The site on the tail fiber assembly protein of the Enterobacter cloacae complex posed a mixed chemical problem: a binder had to cover aliphatic and aromatic side chains, satisfy exposed backbone groups, and accommodate charges of both signs. The starting point was an 88-residue minibinder. All structures and binding effects described here came from computation rather than measurement.

Target sequence: MKSFLDVKITSEVMITEGPYSGKKVIIFSDRNGNDWYEERKEWEAVVMVDPKTNIICAVERDVELLTIAPGMNLYEIKKASIPDNMVLGNYKFIDGCFTAIT

Starting binder: GKRKVSIRGEPFGIPLTLEVDFDAPKEENLEEIRKFLKEELGLSDEETEEILKEVDRRAEEKAGGGSLLNFALVNQLRKVLKEFYERN

Folding the sequences together gives this model.
């Protein structure tokens, strides 16, 4: 199971060309300094988890659609493992598994 | 708490910055999203309200009206924007 733990903003890079010239891109890294935009290239799907509560804050079948947030943990998942009744707030992610909140 | 998140705007795929208060009422963050759409992306009033309406609708569906509603707003904003730019 691939992971991207303790998301941090490590830099901002200025866009110099095109319609967004003069705007900044935020660079996200994990605790080991790995870059999210490189790591995600090999991921099938992603779950974003609040490490304080294990509550799932986002699930994306297309990892490029994840709105990544600082302070979260990211885990690679199989698309087939995503519960059919998934809404935010009804599952935690514990030890690589979706765990229903009862 | 307030957090900077990255929202990708088409056509370049490079994330842009939006600051969201995940503990604030939904309406407060919808106003921040409105400003982002107009000021950062340069969208018209009509385009902005169309996007906001759809983001709001999808977020309520995905979060079930629960405490994670503001996470759902930012997640759905990215998806709605991608669809909007692919349409145009």
């Amino acid at each position: 199971m691939k992971s991207f733990l303790d998301v941090k903003i490590t830099s901002e890079v200025m866009i110099t060309e095109g319609p967004y010239s003069g705007k900044k891109v935020i660079i996200f890294s994990d605790r080991n300094g790995n870059d999210w935009y490189e790591e995600r290239k090999e991921w099938e799907a992603v779950v974003m988890v609040d490490p304080k509560t294990n509550i799932i804050c986002a699930v994306e079948r297309d990892v490029e659609l994840l709105t990544i947030a600082p302070g979260m943990n990211l885990y690679e998942i199989k698309k087939a493992s995503i519960p059919d009744n998934m809404v935010l707030g009804n599952y935690k992610f514990i030890d690589g598994c979706f765990t229903a909140i009862t | 708490g307030k957090r900077k998140v990255s929202i990708r705007g088409e056509p370049f795929g490079i994330p842009l910055t939006l600051e969201v208060d995940f503990d604030a009422p939904k309406e407060e963050n919808l106003e921040e999203i409105r400003k982002f759409l107009k000021e950062e992306l340069g969208l018209s009033d009509e385009e902005t309200e169309e996007i906001l309406k759809e983001v709001d609708r999808r977020a309520e569906e995905k979060a079930g009206g629960g405490s994670l509603l503001n996470f759902a707003l930012v997640n759905q904003l990215r998806k709605v924007l991608k669809e909007f730019y692919e349409r145009n």

In the starting model, the binder's first two strands and their connecting loop lay against target Y20, K23, I26, F28 and P70. Its third helix ran past target M48, C57, E60, L65 and T67, and the end of its second helix met target L88. A script chose the substitutions and applied each set to the incumbent, the best design so far.

S6→N/N75→Q was predicted to benefit binding relative to the starting design. On the first strand, serine had only rested against target F28, whereas asparagine also reached I26 and hydrogen-bonded to its backbone and to Y37. On the third helix, the longer glutamine exchanged a hydrogen bond to the backbone of target C57 for one to that of T67, and lay against A58 and T67. Amides suit exposed backbone, but either substitution could have supplied the gain. Both were carried forward.

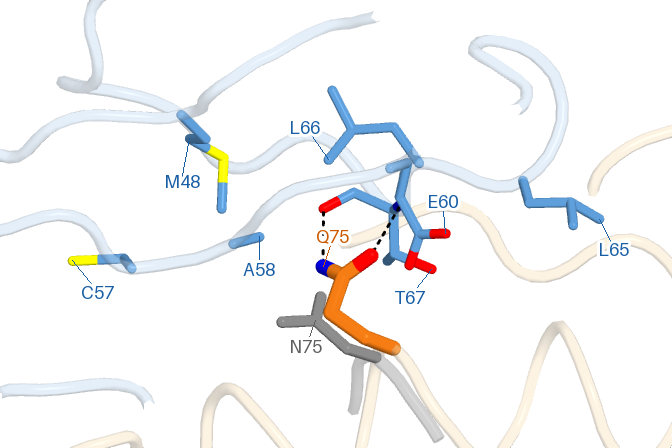
N75→Q near target C57, A58 and T67, with the old side chain gray, the new one orange and target residues blue. Here and below, any dashes link polar atoms that lie close in one sampled model; the discussion ignores those that don't recur across predictions.

For N6→A, the takeaway was that modelled binding held steady, and the incumbent stayed. Alanine still touched target I26 and F28 but could not form the asparagine's hydrogen bonds. Those bonds therefore seemed dispensable, or were offset by new ones elsewhere, such as that from binder E10 to target Y20.

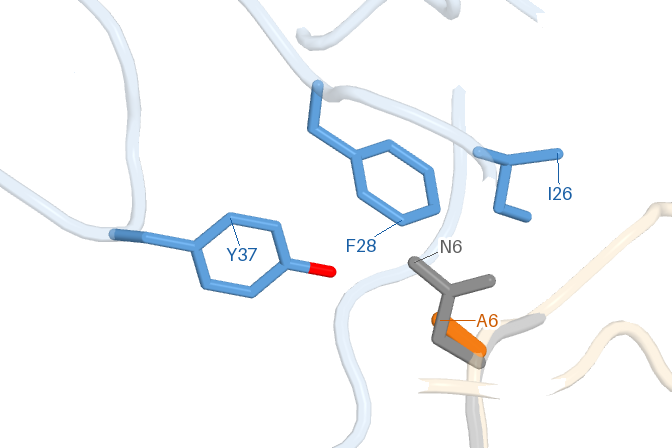
N6→A beside target I26, F28 and Y37.

With N6→K/L68→F, binding was expected to fall far below the incumbent's. Lysine lost the hydrogen bonds at position 6 and only grazed target F28 and I68. On the third helix, phenylalanine kept target L88 and G89 but traded C57 for I55. A long cation may have suited the I26/F28 patch poorly, though the bulkier ring could also have been responsible.

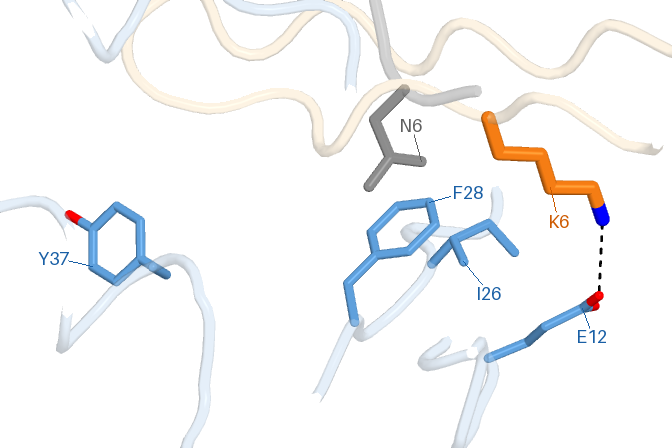
N6→K with target E12, I26, F28 and Y37.

Applied to the incumbent, K79→D disfavored predicted binding. This third-helix lysine had formed a salt bridge with target E60 and laid its methylenes against L65, while aspartate held no lasting contact. Shortening the side chain and reversing its charge near a glutamate probably explained the loss, which a new salt bridge from binder R78 to target E60 did not make up.

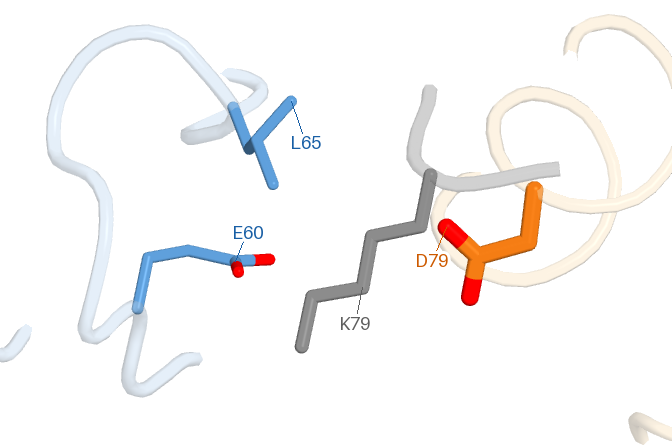
K79→D near target E60 and L65.

The computed effect of R3→H/K79→Y on binding was strongly detrimental. The candidate could not be placed reliably on the target, so its contacts were unknown. Binder R3, on the first strand, had leaned on target P70 and hydrogen-bonded to its backbone, and K79 had paired with target E60. Removing both long, basic side chains plausibly loosened separate parts of the interface at once.

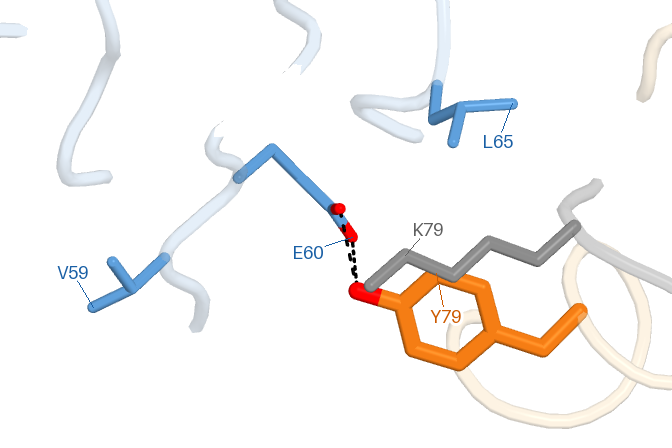
K79→Y alongside target V59, E60 and L65.

R3→I/L16→T was likely, by the prediction, to harm binding relative to the incumbent. Isoleucine stayed against target P70 but had no side-chain donor for its backbone. On the second strand, the smaller, more polar threonine kept target K23 and let go of Y20. Either the missing hydrogen bond or the reduced nonpolar coverage could have accounted for the decline.

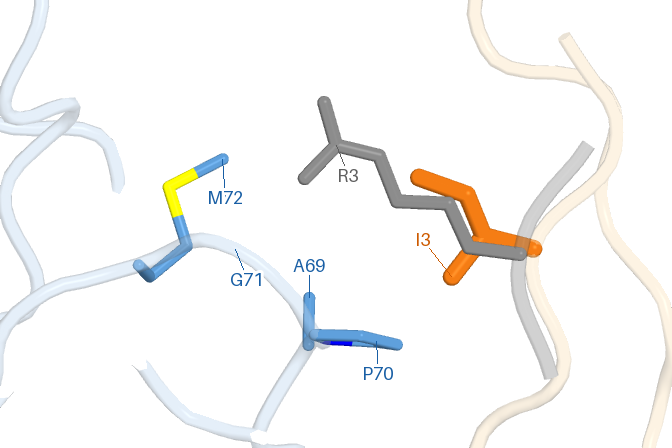
R3→I beside target A69, P70, G71 and M72.

The verdict on R78→N was that predicted binding held steady. The third-helix arginine had touched target L65 and hydrogen-bonded to the backbone of E64, but sat near the like charge of target R40. Asparagine instead bonded to target T67 and the backbone of L65. New polar contacts and relief from repulsion may have balanced what was lost. The incumbent kept its arginine.

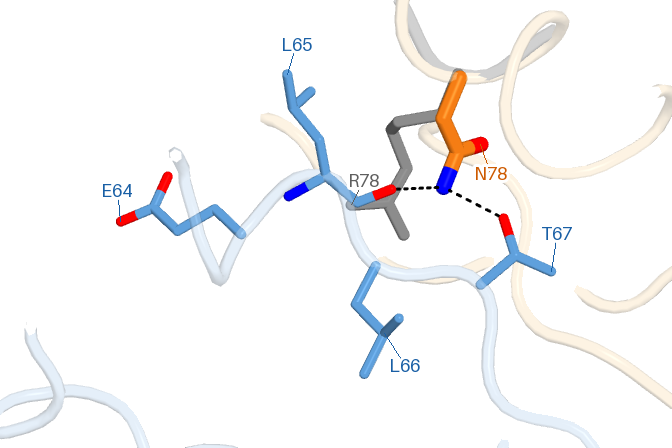
R78→N with target E64, L65, L66 and T67.

Once G9→P/T17→V was introduced, binding was expected to increase. In the loop between the strands, proline gave up glycine's backbone hydrogen bond to target Y20 and made no persistent contact. On the second strand, valine replaced threonine's hydrogen bond to the backbone of target K24 with nonpolar contact to that residue, and retained I26. Proline may have stiffened the loop, and valine favors strands, but their contributions were not separated. This candidate became the incumbent.

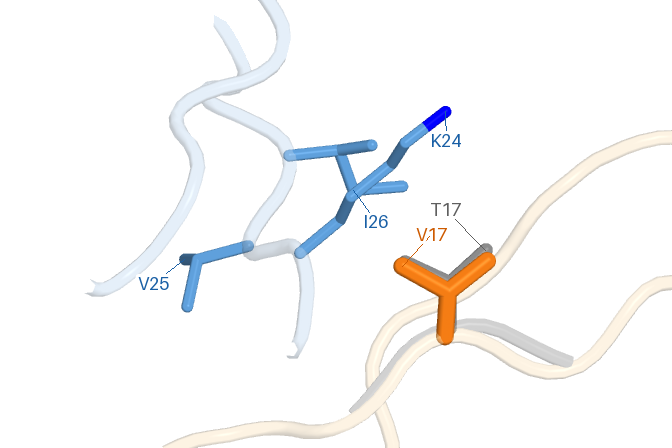
T17→V against target K24, V25 and I26.

Added to that incumbent, G64→W favored modelled binding. Glycine, in the loop before the third helix, had scarcely reached target V87. Tryptophan spread over target V87, G89 and N90, and its backbone hydrogen-bonded to that of L88. Binder A63 also settled against target L88. The gain could have come from the ring's broad surface or from a better-ordered backbone. The substitution was carried forward.

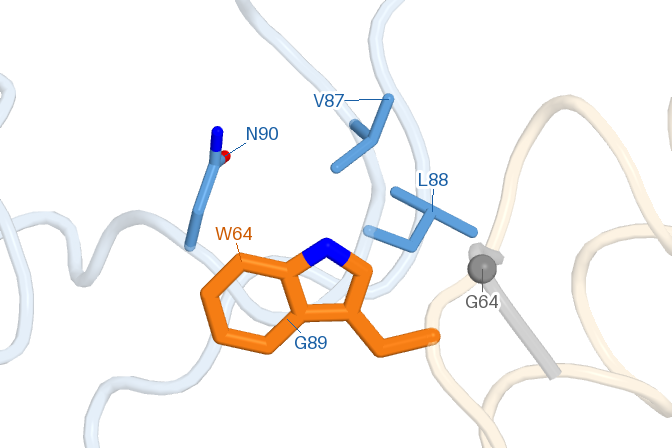
G64→W at target V87, L88, G89 and N90.

The predicted effect of V74→L/R78→A on binding was detrimental. Both positions lay on the third helix. Leucine kept valine's contact with target T67 and added a hydrogen bond through its backbone, while alanine only brushed L65, where arginine had rested. Since asparagine had been tolerated at 78, the charge seemed unnecessary. Alanine may have offered too little in its place, or leucine may have fitted less well.

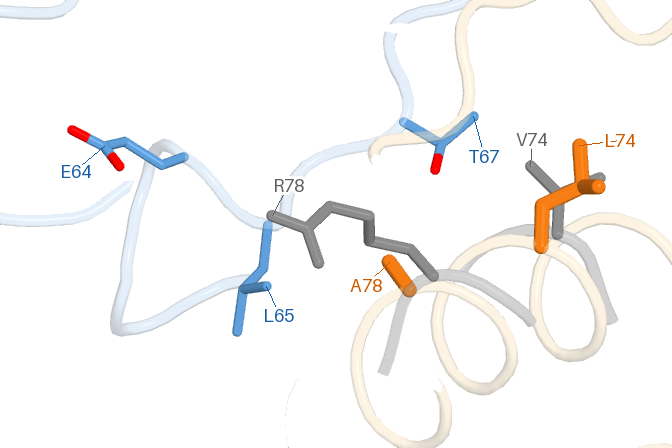
V74→L/R78→A near target E64, L65 and T67.

I14→S/W64→G was predicted to weaken binding relative to the incumbent. In the loop between the strands, serine retained target I15 but lost Y20. Restoring glycine at 64 removed the backbone hydrogen bond to target L88 and left only a glancing contact with V87. Undoing the earlier gain probably contributed, and any cost of the serine remained unresolved.

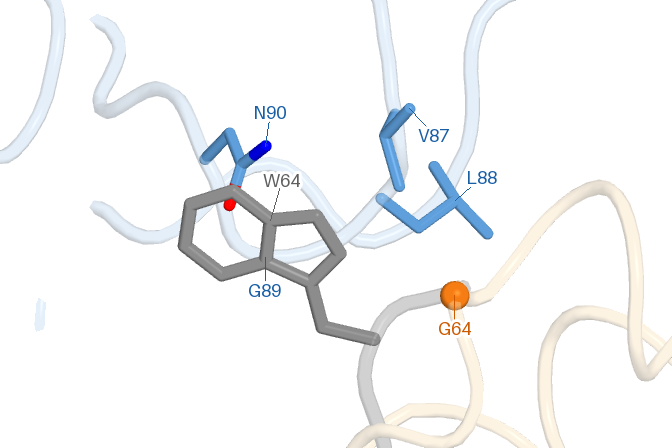
W64→G beside target V87, L88, G89 and N90.

For K4→Q/A72→M, the finding was that computed binding deteriorated sharply, and no trustworthy bound arrangement emerged. Neutral glutamine could not preserve the salt bridge from first-strand K4 to target E12. Third-helix A72 had been only marginally in contact with target L88, and methionine might have crowded that space. Neither explanation could be singled out.

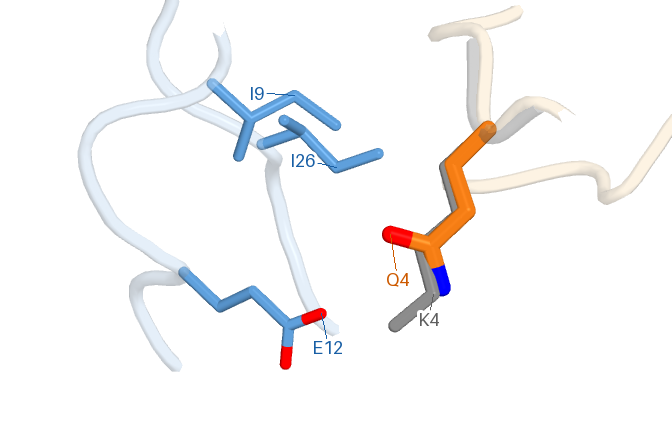
K4→Q with target I9, E12 and I26.

Applied to the incumbent, E61→H was binding-neutral in the model and was not retained. Glutamate and histidine alike merely skimmed target V87 from the second helix, which suggested a peripheral position where this change in charge mattered little.

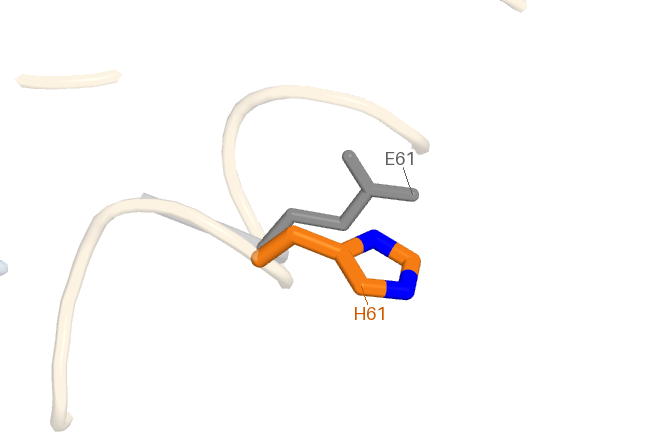
E61→H, with no target residue near enough to be drawn.

The effect of I14→K/F71→L on predicted binding was severely detrimental, and the candidate's position on the target was too uncertain to interpret. Binder I14 had covered target I15 and Y20, while third-helix F71 had nestled among target M48, C57 and M72. Aromatic rings pair well with such sulfur-containing side chains, so leucine may have filled the site poorly. Placing a charge on the I15/Y20 patch was also a plausible cause.

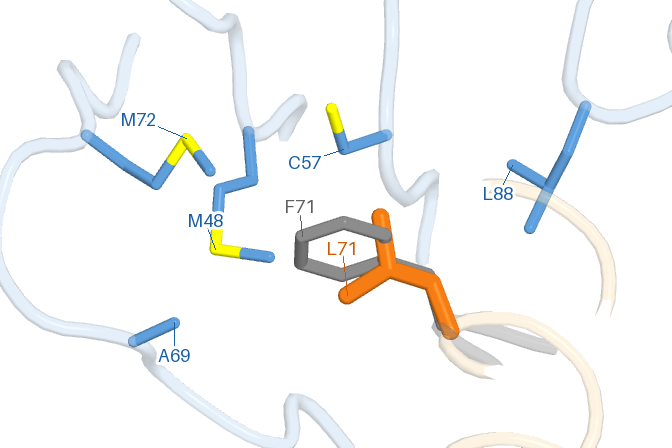
F71→L among target M48, C57, A69, M72 and L88.

W64→A was predicted to be neutral for binding relative to the incumbent. Alanine lost the ring's contacts with target V87, G89 and N90 but preserved the backbone hydrogen bond to L88, which glycine had lacked. The earlier gain therefore seemed to owe more to backbone geometry than to aromatic bulk. Tryptophan remained in the incumbent.

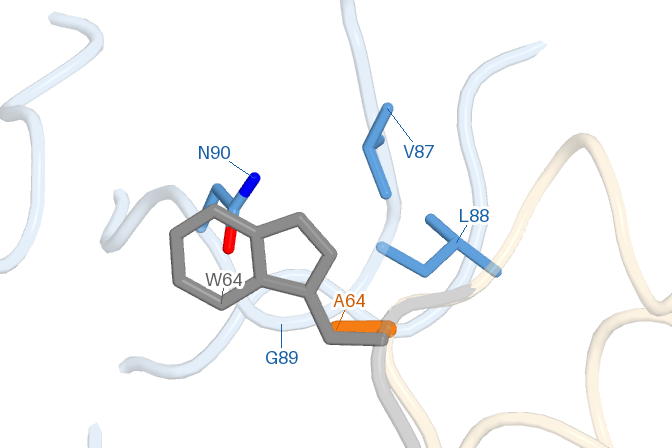
W64→A near target V87, L88, G89 and N90.

The takeaway for E10→M was that expected binding held steady, leaving the incumbent unchanged. This loop glutamate had hydrogen-bonded to target Y20, which methionine hardly touched. The bond apparently added little, perhaps because water could satisfy the same groups.

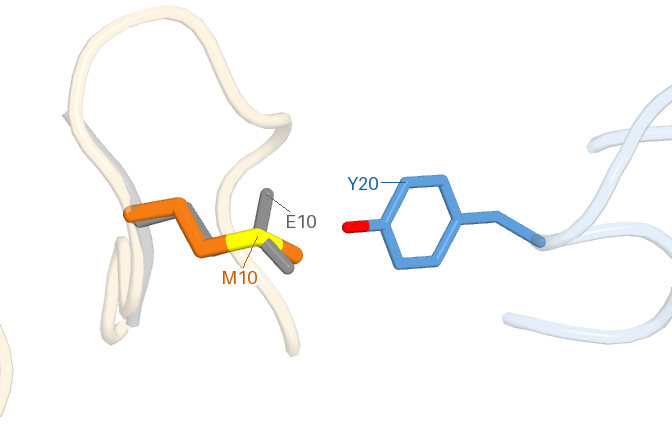
E10→M beside target Y20.

The best design overall carried S6→N/G9→P/T17→V/G64→W/N75→Q. It was predicted to bind far better than the starting design, with a confidently modelled interface.

Final binder: GKRKVNIRPEPFGIPLVLEVDFDAPKEENLEEIRKFLKEELGLSDEETEEILKEVDRRAEEKAWGGSLLNFALVQQLRKVLKEFYERN

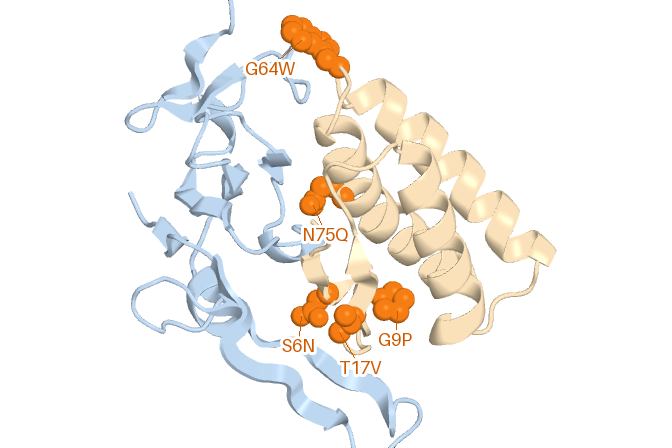
The whole final complex, with the target pale blue, the binder pale orange and side chains that differ from the start as orange spheres.

Taken together, the predictions favored nonpolar coverage supported by backbone hydrogen bonds and matched charges. The clearest single-position evidence was for lysine at binder 79, opposite target E60, and for tryptophan or alanine rather than glycine at 64, where the backbone paired with target L88. Q75 against target T67, V17 against target K24 and I26, and P9 in the binder loop were favored as members of paired substitutions. Binder position 6 accepted a compact asparagine or alanine against target I26 and F28, position 78 accepted arginine or asparagine, and positions 10 and 61 tolerated the changes tried.

With less certainty about individual residues, the predictions also favored keeping aromatic F71 in the target's M48/C57/M72 cluster, hydrophobic I14 and L16 by target I15, Y20 and K23, cationic K4 by target E12, and the hydrogen-bond donor R3 by target P70. They disfavored aspartate at binder 79, along with combinations that put lysine on the nonpolar patches, trimmed contacting side chains at 14, 16 or 78, or removed the basic residues at 3, 4 or 79.